# Designing a minibinder against Cyclin T1

This site on Cyclin T1 poses a mixed chemical problem. Nonpolar patches on its helices lie among histidines, charged side chains and loops with exposed backbone, so a binder has to cover greasy surface while satisfying the polar groups beside it. All structures here are models, and every effect on binding is a prediction drawn from them.

The target sequence: MEGERKNNNKRWYFTREQLENSPSRRFGVDSDKELSYRQQAANLLQDMGQRLNVSQLTINTAIVYMHRFYMIQSFTQFHRYSMAPAALFLAAKVEEQPKKLEHVIKVAHTCLHPQESLPDTRSEAYLQQVQDLVILESIILQTLGFELTIDHPHTHVVKCTQLVRDCTMSQTGKGTESQLL

The starting 65-residue binder: SDEFIRRNIEEFEEVGERLAELAKSGELSQEEALRKLRNAAGELLLRIHIYGEPRESFERILRRQ

A model of the two together, with the target as the first chain:
């Protein structure tokens, strides 16, 4: 987006200048902190996604959502650790691996507060977390202009993944072809 | 552009082949090679959907612990 300003339903290509002048920079988040926040969000999404047993494709979709979201909204207004569970919940639904909201909240708690017991699901605090996640999911939908489908280079990634795995597993060497039992 | 996407997919696939060779030789464990591949796939995805240009070289990604 060379010189394009703000947007609701636009294509999501950002110039290097736009990436370096994100909304967070206006609120005092320098470039090193913003990069750190983006990496922390991606790391949390990876951890939660693995614990939820969603595909890497779903995790990557949530990562794209977070990157696009924070080109419009500031990390100072929407904390990365609150947004990440909402982004993953949404991405799981979009990629047809839906997970229950309660499960997402519990996994996020485990990742962020591993030394603390899980929240009581009848508590006022837990019910507020449920409402907050649903609100944040709605904000992601509106911010991204409902453009939620991500065209992944999936075939190429799977091919390379299998290539790396086959290099070590080929040591068995036997004709273990499709004897599907 | 379509040519941009194609060239970046080819670069990614070259990285994948290099990682497979390193895993075969034992220079990387399978887990390390898959982790580096995941990081390279992440960069490819961001190039395609966010940046529209390379932001981080695949070589730097391969060197990263």
């Amino acid at each position: 987006m060379e010189g394009e300003r703000k947007n609701n339903n636009k294509r999501w290509y950002f110039t290097r200048e736009q990436l370096e002048n994100s909304p967070s920079r206006r609120f005092g988040v320098d470039s090193d902190k913003e990069l750190s926040y983006r990496q922390q969000a991606a790391n949390l999404l990876q951890d939660m996604g693995q614990r939820l047993n969603v595909s890497q494709l779903t995790i990557n979709t949530a990562i794209v959502y977070m990157h696009r979201f924070y080109m419009i909204q500031s990390f100072t207004q929407f904390h990365r650790y609150s947004m990440a569970p909402a982004a993953l919940f949404l991405a799981a639904k979009v990629e047809e691996q839906p997970k229950k909201l309660e499960h997402v909240i519990k996994v996020a708690h485990t990742c962020l507060h591993p030394q603390e017991s899980l929240p009581d699901t009848r508590s006022e605090a837990y019910l507020q977390q449920v409402q907050d996640l649903v609100i944040l999911e709605s904000i992601i939908l509106q911010t991204l202009g409902f453009e939620l489908t991500i065209d992944h280079p999936h075939t190429h990634v799977v091919k390379c993944t299998q290539l790396v795995r086959d290099c070590t597993m080929s040591q068995t060497g036997k004709g273990t072809e499709s004897q599907l039992l | 552009s379509d040519e941009f996407i194609r060239r970046n997919i080819e670069e990614f696939e070259e990285v994948g082949e290099r990682l497979a060779e390193l895993a075969k030789s034992g220079e990387l464990s399978q887990e390390e090679a898959l982790r580096k591949l995941r990081n390279a796939a992440g960069e490819l995805l961001l190039r395609i959907h966010i940046y529209g240009e390379p932001r981080e070289s695949f070589e730097r990604i391969l060197r990263r612990q």

Each round makes substitutions in the binder and compares the result with the parent sequence, the best design up to that point.

## Round 1: Leu46→Thr and Ile50→Tyr

In the binder's second helix, Leu46 rests against target His67, while Ile50 touches target His67 and Arg68 and forms a backbone hydrogen bond with Phe14. What happens with threonine and tyrosine in their places?

The variant scores below the parent sequence. It has no reliably modeled binding position, and neither substitution can be blamed individually.

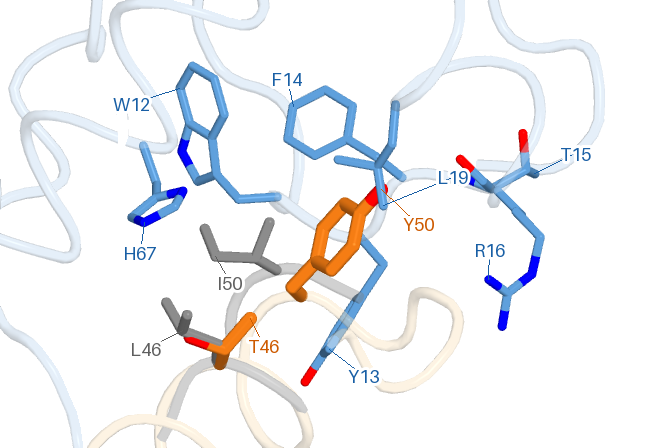
Leu46→Thr and Ile50→Tyr overlaid on the earlier pose, with old side chains gray, new ones orange and target residues, including Phe14 and His67, blue. Throughout, dashed lines are the polar contacts of just the one model drawn; the text follows the consensus of the predictions, so the two can differ.

## Round 2: Ile50→Gln

How does glutamine fare where Ile50 meets target Phe14, His67 and Arg68?

Predicted affinity falls sharply, and the model cannot place the binder with confidence. A polar amide may be hard to accommodate in this partly nonpolar spot.

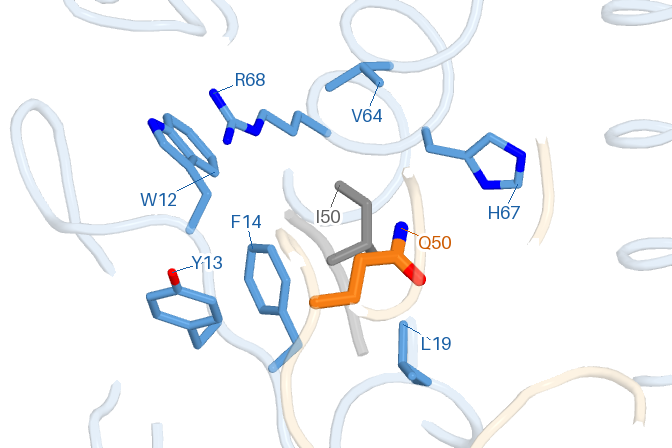
Ile50→Gln overlaid on the earlier pose, near target Phe14, His67 and Arg68.

## Round 3: Tyr51→Lys

Tyr51, at the end of the second helix, leans on target Leu19. What does lysine do here?

The variant scores about level with the parent sequence, which stays. Lys51 touches target Tyr13 and forms backbone hydrogen bonds with Trp12 and Phe14, while those from binder Ile48 and Ile50 to this loop disappear. Gains and losses probably cancel.

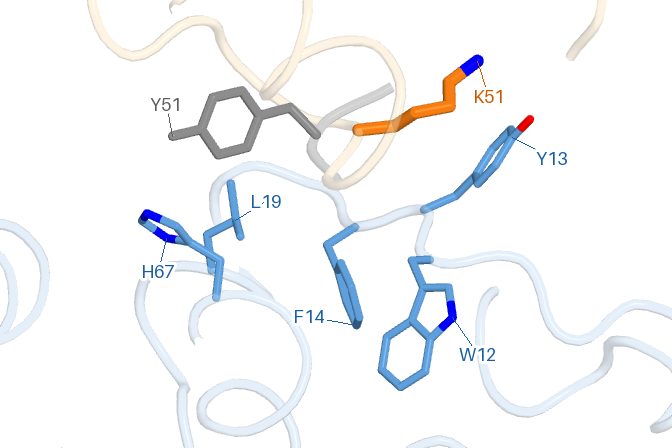
Tyr51→Lys beside target Trp12, Tyr13, Phe14 and Leu19.

## Round 4: Leu34→Ala

Leu34, early in the second helix, covers target Val164 and Arg165. What follows from trimming it to alanine?

The design underperforms in silico, with no dependable docking arrangement. A methyl group is probably too short to cover that surface.

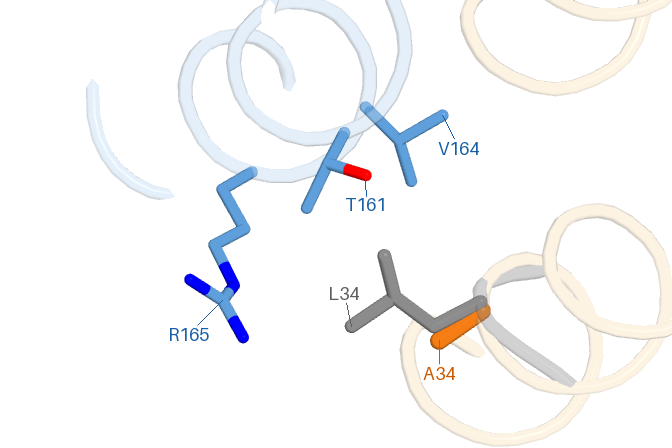
Leu34→Ala overlaid on the earlier pose, near target Val164 and Arg165.

## Round 5: Gly42→Met

Gly42, midway along the second helix, has no consistent partner on the target. How does methionine compare?

Predicted affinity rises substantially, and this variant becomes the parent sequence. Met42 reaches target Asn60 and Ile63. Its flexible, nonpolar chain likely buries surface that glycine leaves open, and it may also steady the helix.

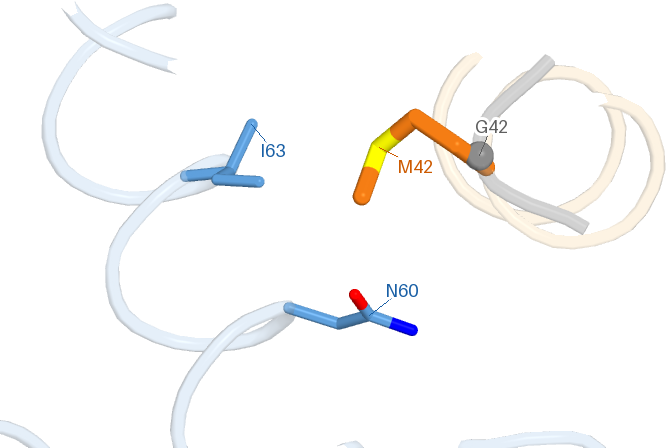
Gly42→Met beside target Asn60 and Ile63.

## Round 6: Ala33→Arg and Leu46→Ile

In the second helix, Ala33 grazes target Val164 and Leu46 contacts target His67. What do arginine and isoleucine bring?

The pair scores below the parent sequence. Arg33 lies against target Val164 and hydrogen-bonds to its backbone, and Ile46 still meets His67. However, binder Ala20 loses target Val164 and binder Gln30 loses its hydrogen bond to target Thr168, so the additions may be offset nearby.

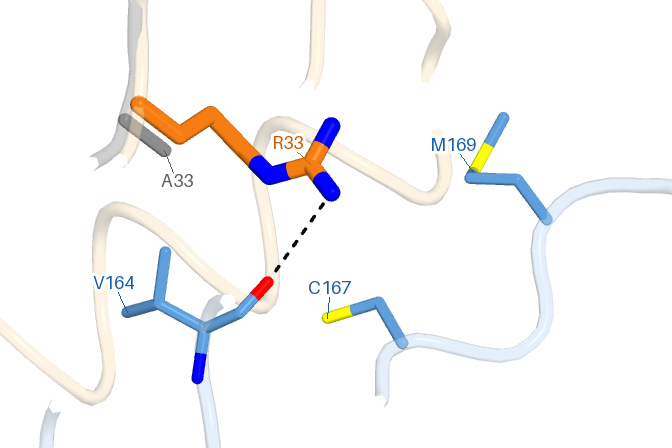
Ala33→Arg near target Val164, Cys167 and Met169.

## Round 7: Leu46→Ile

What if isoleucine alone replaces the leucine facing target His67?

Predicted affinity falls. Ile46 keeps that contact, so the contacts offer little explanation. Branching next to the backbone may fit less well or weaken the helix.

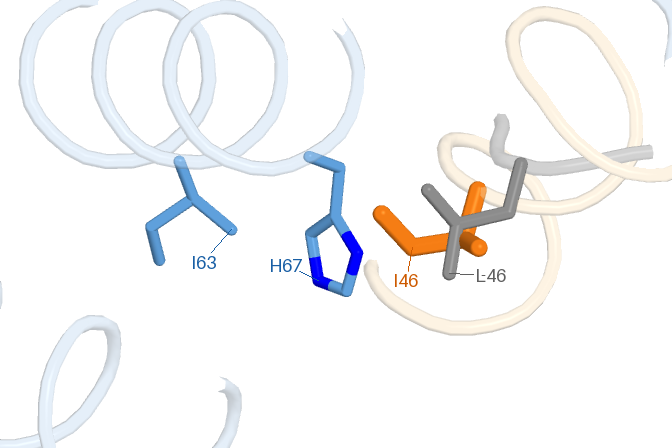
Leu46→Ile beside target Ile63 and His67.

## Round 8: His49→Ser

Late in the second helix, His49 touches target Ile150 and Asp151, hydrogen-bonds to the Asp151 backbone, and bonds through its own backbone to Arg68. How does serine behave here?

It underperforms badly in silico. Ser49 keeps the bond to target Arg68 and touches Val64 and His67, but loses Ile150 and Asp151. It is probably too short to reach that loop.

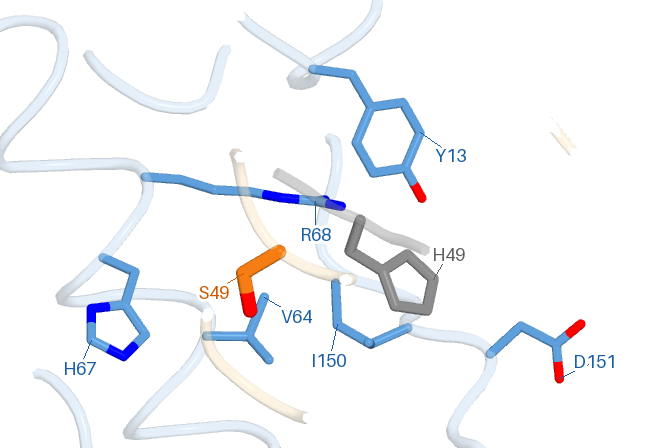
His49→Ser among target Val64, His67, Arg68, Ile150 and Asp151.

## Round 9: Phe12→Ile

Phe12, in the binder's first helix, lies across target Val157 and Cys160. What changes with isoleucine?

The variant scores far below the parent sequence. Ile12 only skims target Cys160, and binder Glu13 stops nestling against target His156 and Cys160. The broad ring seems to cover ground that a smaller hydrophobic group cannot.

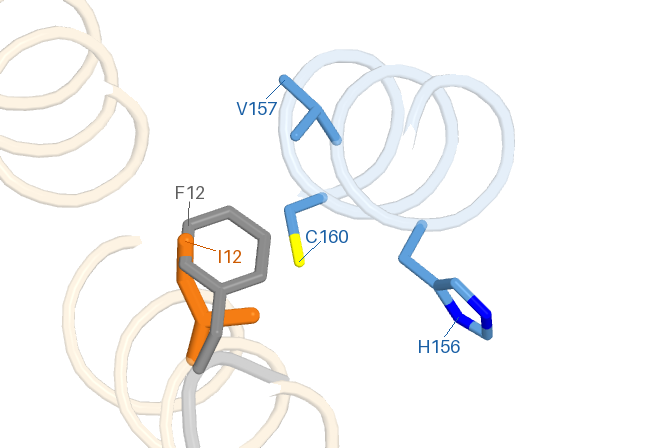
Phe12→Ile beside target His156, Val157 and Cys160.

## Round 10: Leu46→Ser

How does serine fare in place of Leu46, against target His67?

Predicted affinity drops steeply. Ser46 finds no lasting partner and the binder settles differently, with Met42 leaving target Ile63 and Leu44 leaving target Pro153. Leucine likely helps seat this helix.

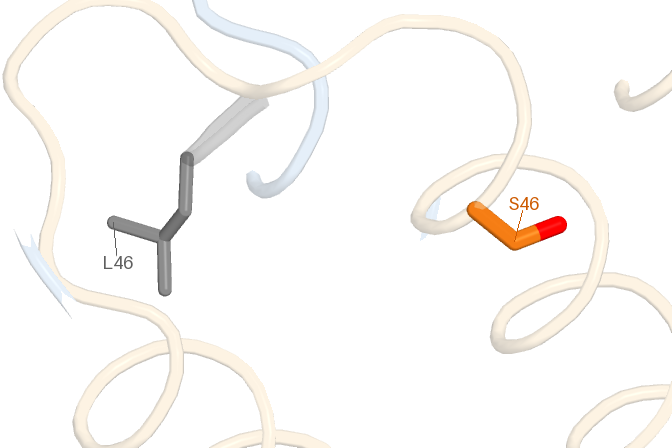
Leu46→Ser, with the old binder overlaid on the new pose and no target residue near enough to draw.

## Round 11: Ile9→Glu and His49→Asn

Ile9, in the first helix, touches target Pro153 and His156, while His49 links target Arg68 with the loop at Ile150 and Asp151. What do glutamate and asparagine do together?

They outperform the parent sequence in silico, and both are carried forward. Glu9 hydrogen-bonds to target His156, and binder Glu13 gains a salt bridge with target Lys159. Asn49 touches target Val64 and keeps the bonds to Arg68 and the Asp151 backbone, its amide apparently reaching where serine cannot. Neither substitution is tested alone, so the credit belongs to the pair.

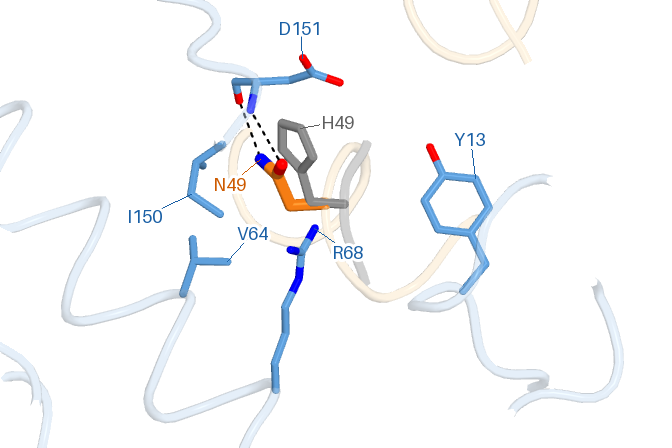
His49→Asn among target Val64, Arg68, Ile150 and Asp151.

## Round 12: Met42→Lys and Leu45→Phe

Met42 contacts target Ile63, and Leu45, a turn further along, sits among target Asn60, Val64 and His152. How do lysine and phenylalanine compare?

The variant scores far below the parent sequence. Lys42 makes no stable contact, while Phe45 trades target His152 for Ile150 and Pro153, and binder Leu46 loses target His67. The charge, the added bulk or both could be responsible.

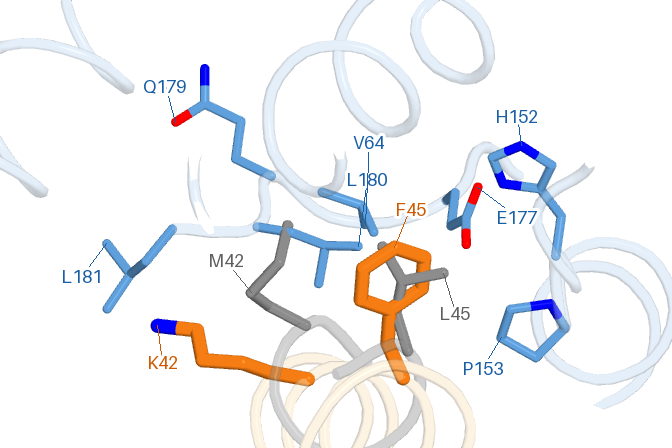
Met42→Lys and Leu45→Phe, with target Val64, His152 and Pro153.

## Round 13: Ala23→Tyr and Arg47→Asp

Ala23, in the first helix, brushes target Thr168, and Arg47, in the second, brushes target Tyr13. What comes of a larger ring and a reversed charge?

Predicted affinity falls a long way. Tyr23 and Asp47 only graze target Val164 and Tyr13, respectively, while binder Gln30 loses target Arg165 and Thr168. Crowding or altered electrostatics might explain this, but the two substitutions cannot be separated.

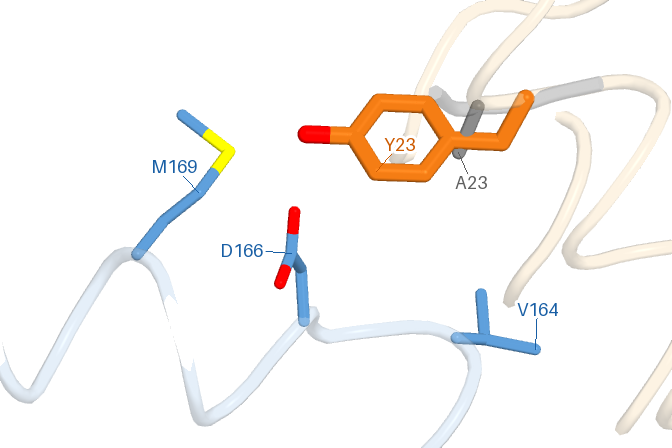
Ala23→Tyr near target Val164, Asp166 and Met169.

## Round 14: Leu45→Phe

What does phenylalanine do by itself in Leu45's niche among target Asn60, Val64 and His152?

It underperforms heavily in silico. Phe45 reaches target Ile150 but leaves His152, and binder Met42, Leu46 and Ile50 lose their side-chain contacts with target Ile63, His67 and Phe14, respectively. The ring probably props the helix away from the surface, which could also account for round 12.

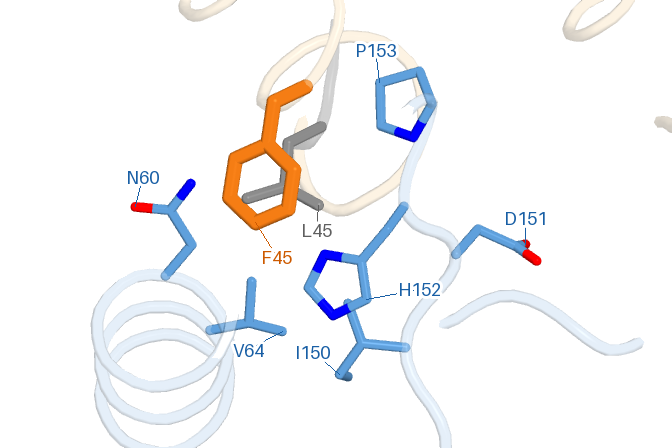
Leu45→Phe among target Asn60, Val64, Ile150 and His152.

## Round 15: Phe4→Trp

Phe4, near the start of the first helix, makes glancing contact with target Tyr13. Does tryptophan change the outcome?

Predicted affinity is essentially unchanged, and the parent sequence stays. Trp4 meets target Tyr13 more fully, but this seemingly peripheral contact adds little.

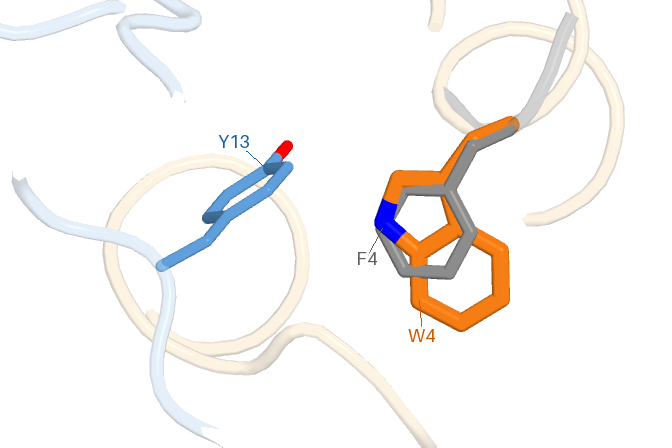
Phe4→Trp beside target Tyr13.

## Round 16: Ile50→Ala

Ile50 touches target Phe14, His67 and Arg68 and bonds to the Phe14 backbone. What happens when it shrinks to alanine?

The variant scores about the same as the parent sequence and is not adopted. Ala50 only skims those residues and target Trp12, but binder Asn49 gains target Ile150 and binder Tyr51 hydrogen-bonds to target His67, perhaps compensating. Glutamine's trouble in round 2 may therefore lie in its polarity or length, more than in the loss of isoleucine.

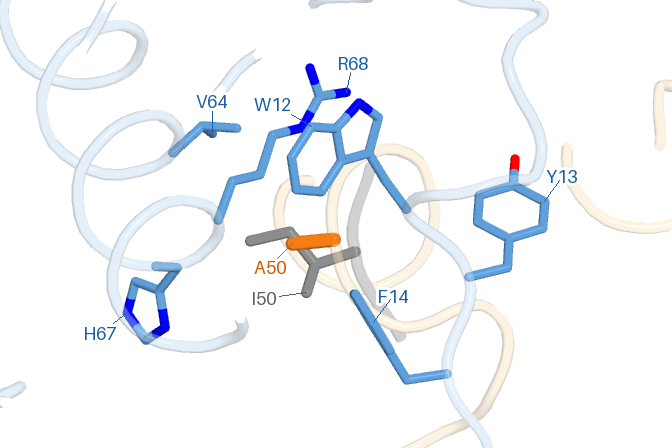
Ile50→Ala near target Trp12, Phe14, His67 and Arg68.

## The resulting design

The best design overall comes from round 11 and carries Ile9→Glu, Gly42→Met and His49→Asn. It scores far above the starting binder, with a confidently modeled interface.

Its sequence: SDEFIRRNEEEFEEVGERLAELAKSGELSQEEALRKLRNAAMELLLRINIYGEPRESFERILRRQ

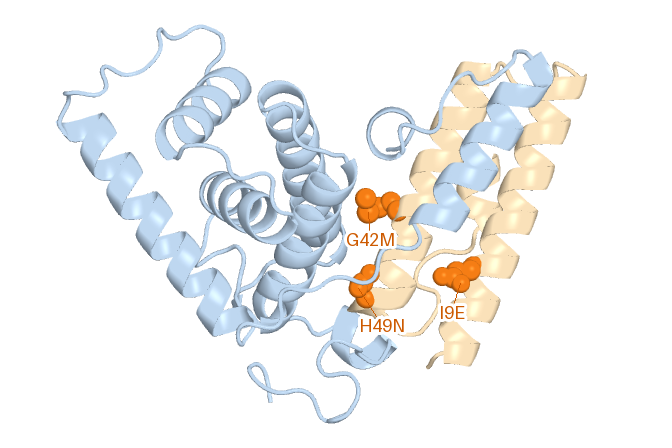
The final complex, with the target pale blue, the binder pale orange and side chains that differ from the start as orange spheres.

## What this target wants

The predictions favor a well-fitted hydrophobic face. On the binder, that means an aromatic ring at position 12 over target Val157 and Cys160, leucine at 34 over Val164 and Arg165, methionine at 42 against Ile63, leucine at 45 beside Val64, and leucine at 46 against His67.

Among polar contacts, they favor a side chain at binder position 49 that can hydrogen-bond to the target's Asp151 backbone, as histidine and asparagine do. Asn49 paired with Glu9, which bonds to target His156, scores best.

The models argue against shrinking binder residues 12, 34 or 49 as tried here, and against phenylalanine at 45, isoleucine or serine at 46, and glutamine at 50. They tolerate tryptophan at 4, alanine at 50 and lysine at 51, though none brings a predicted gain.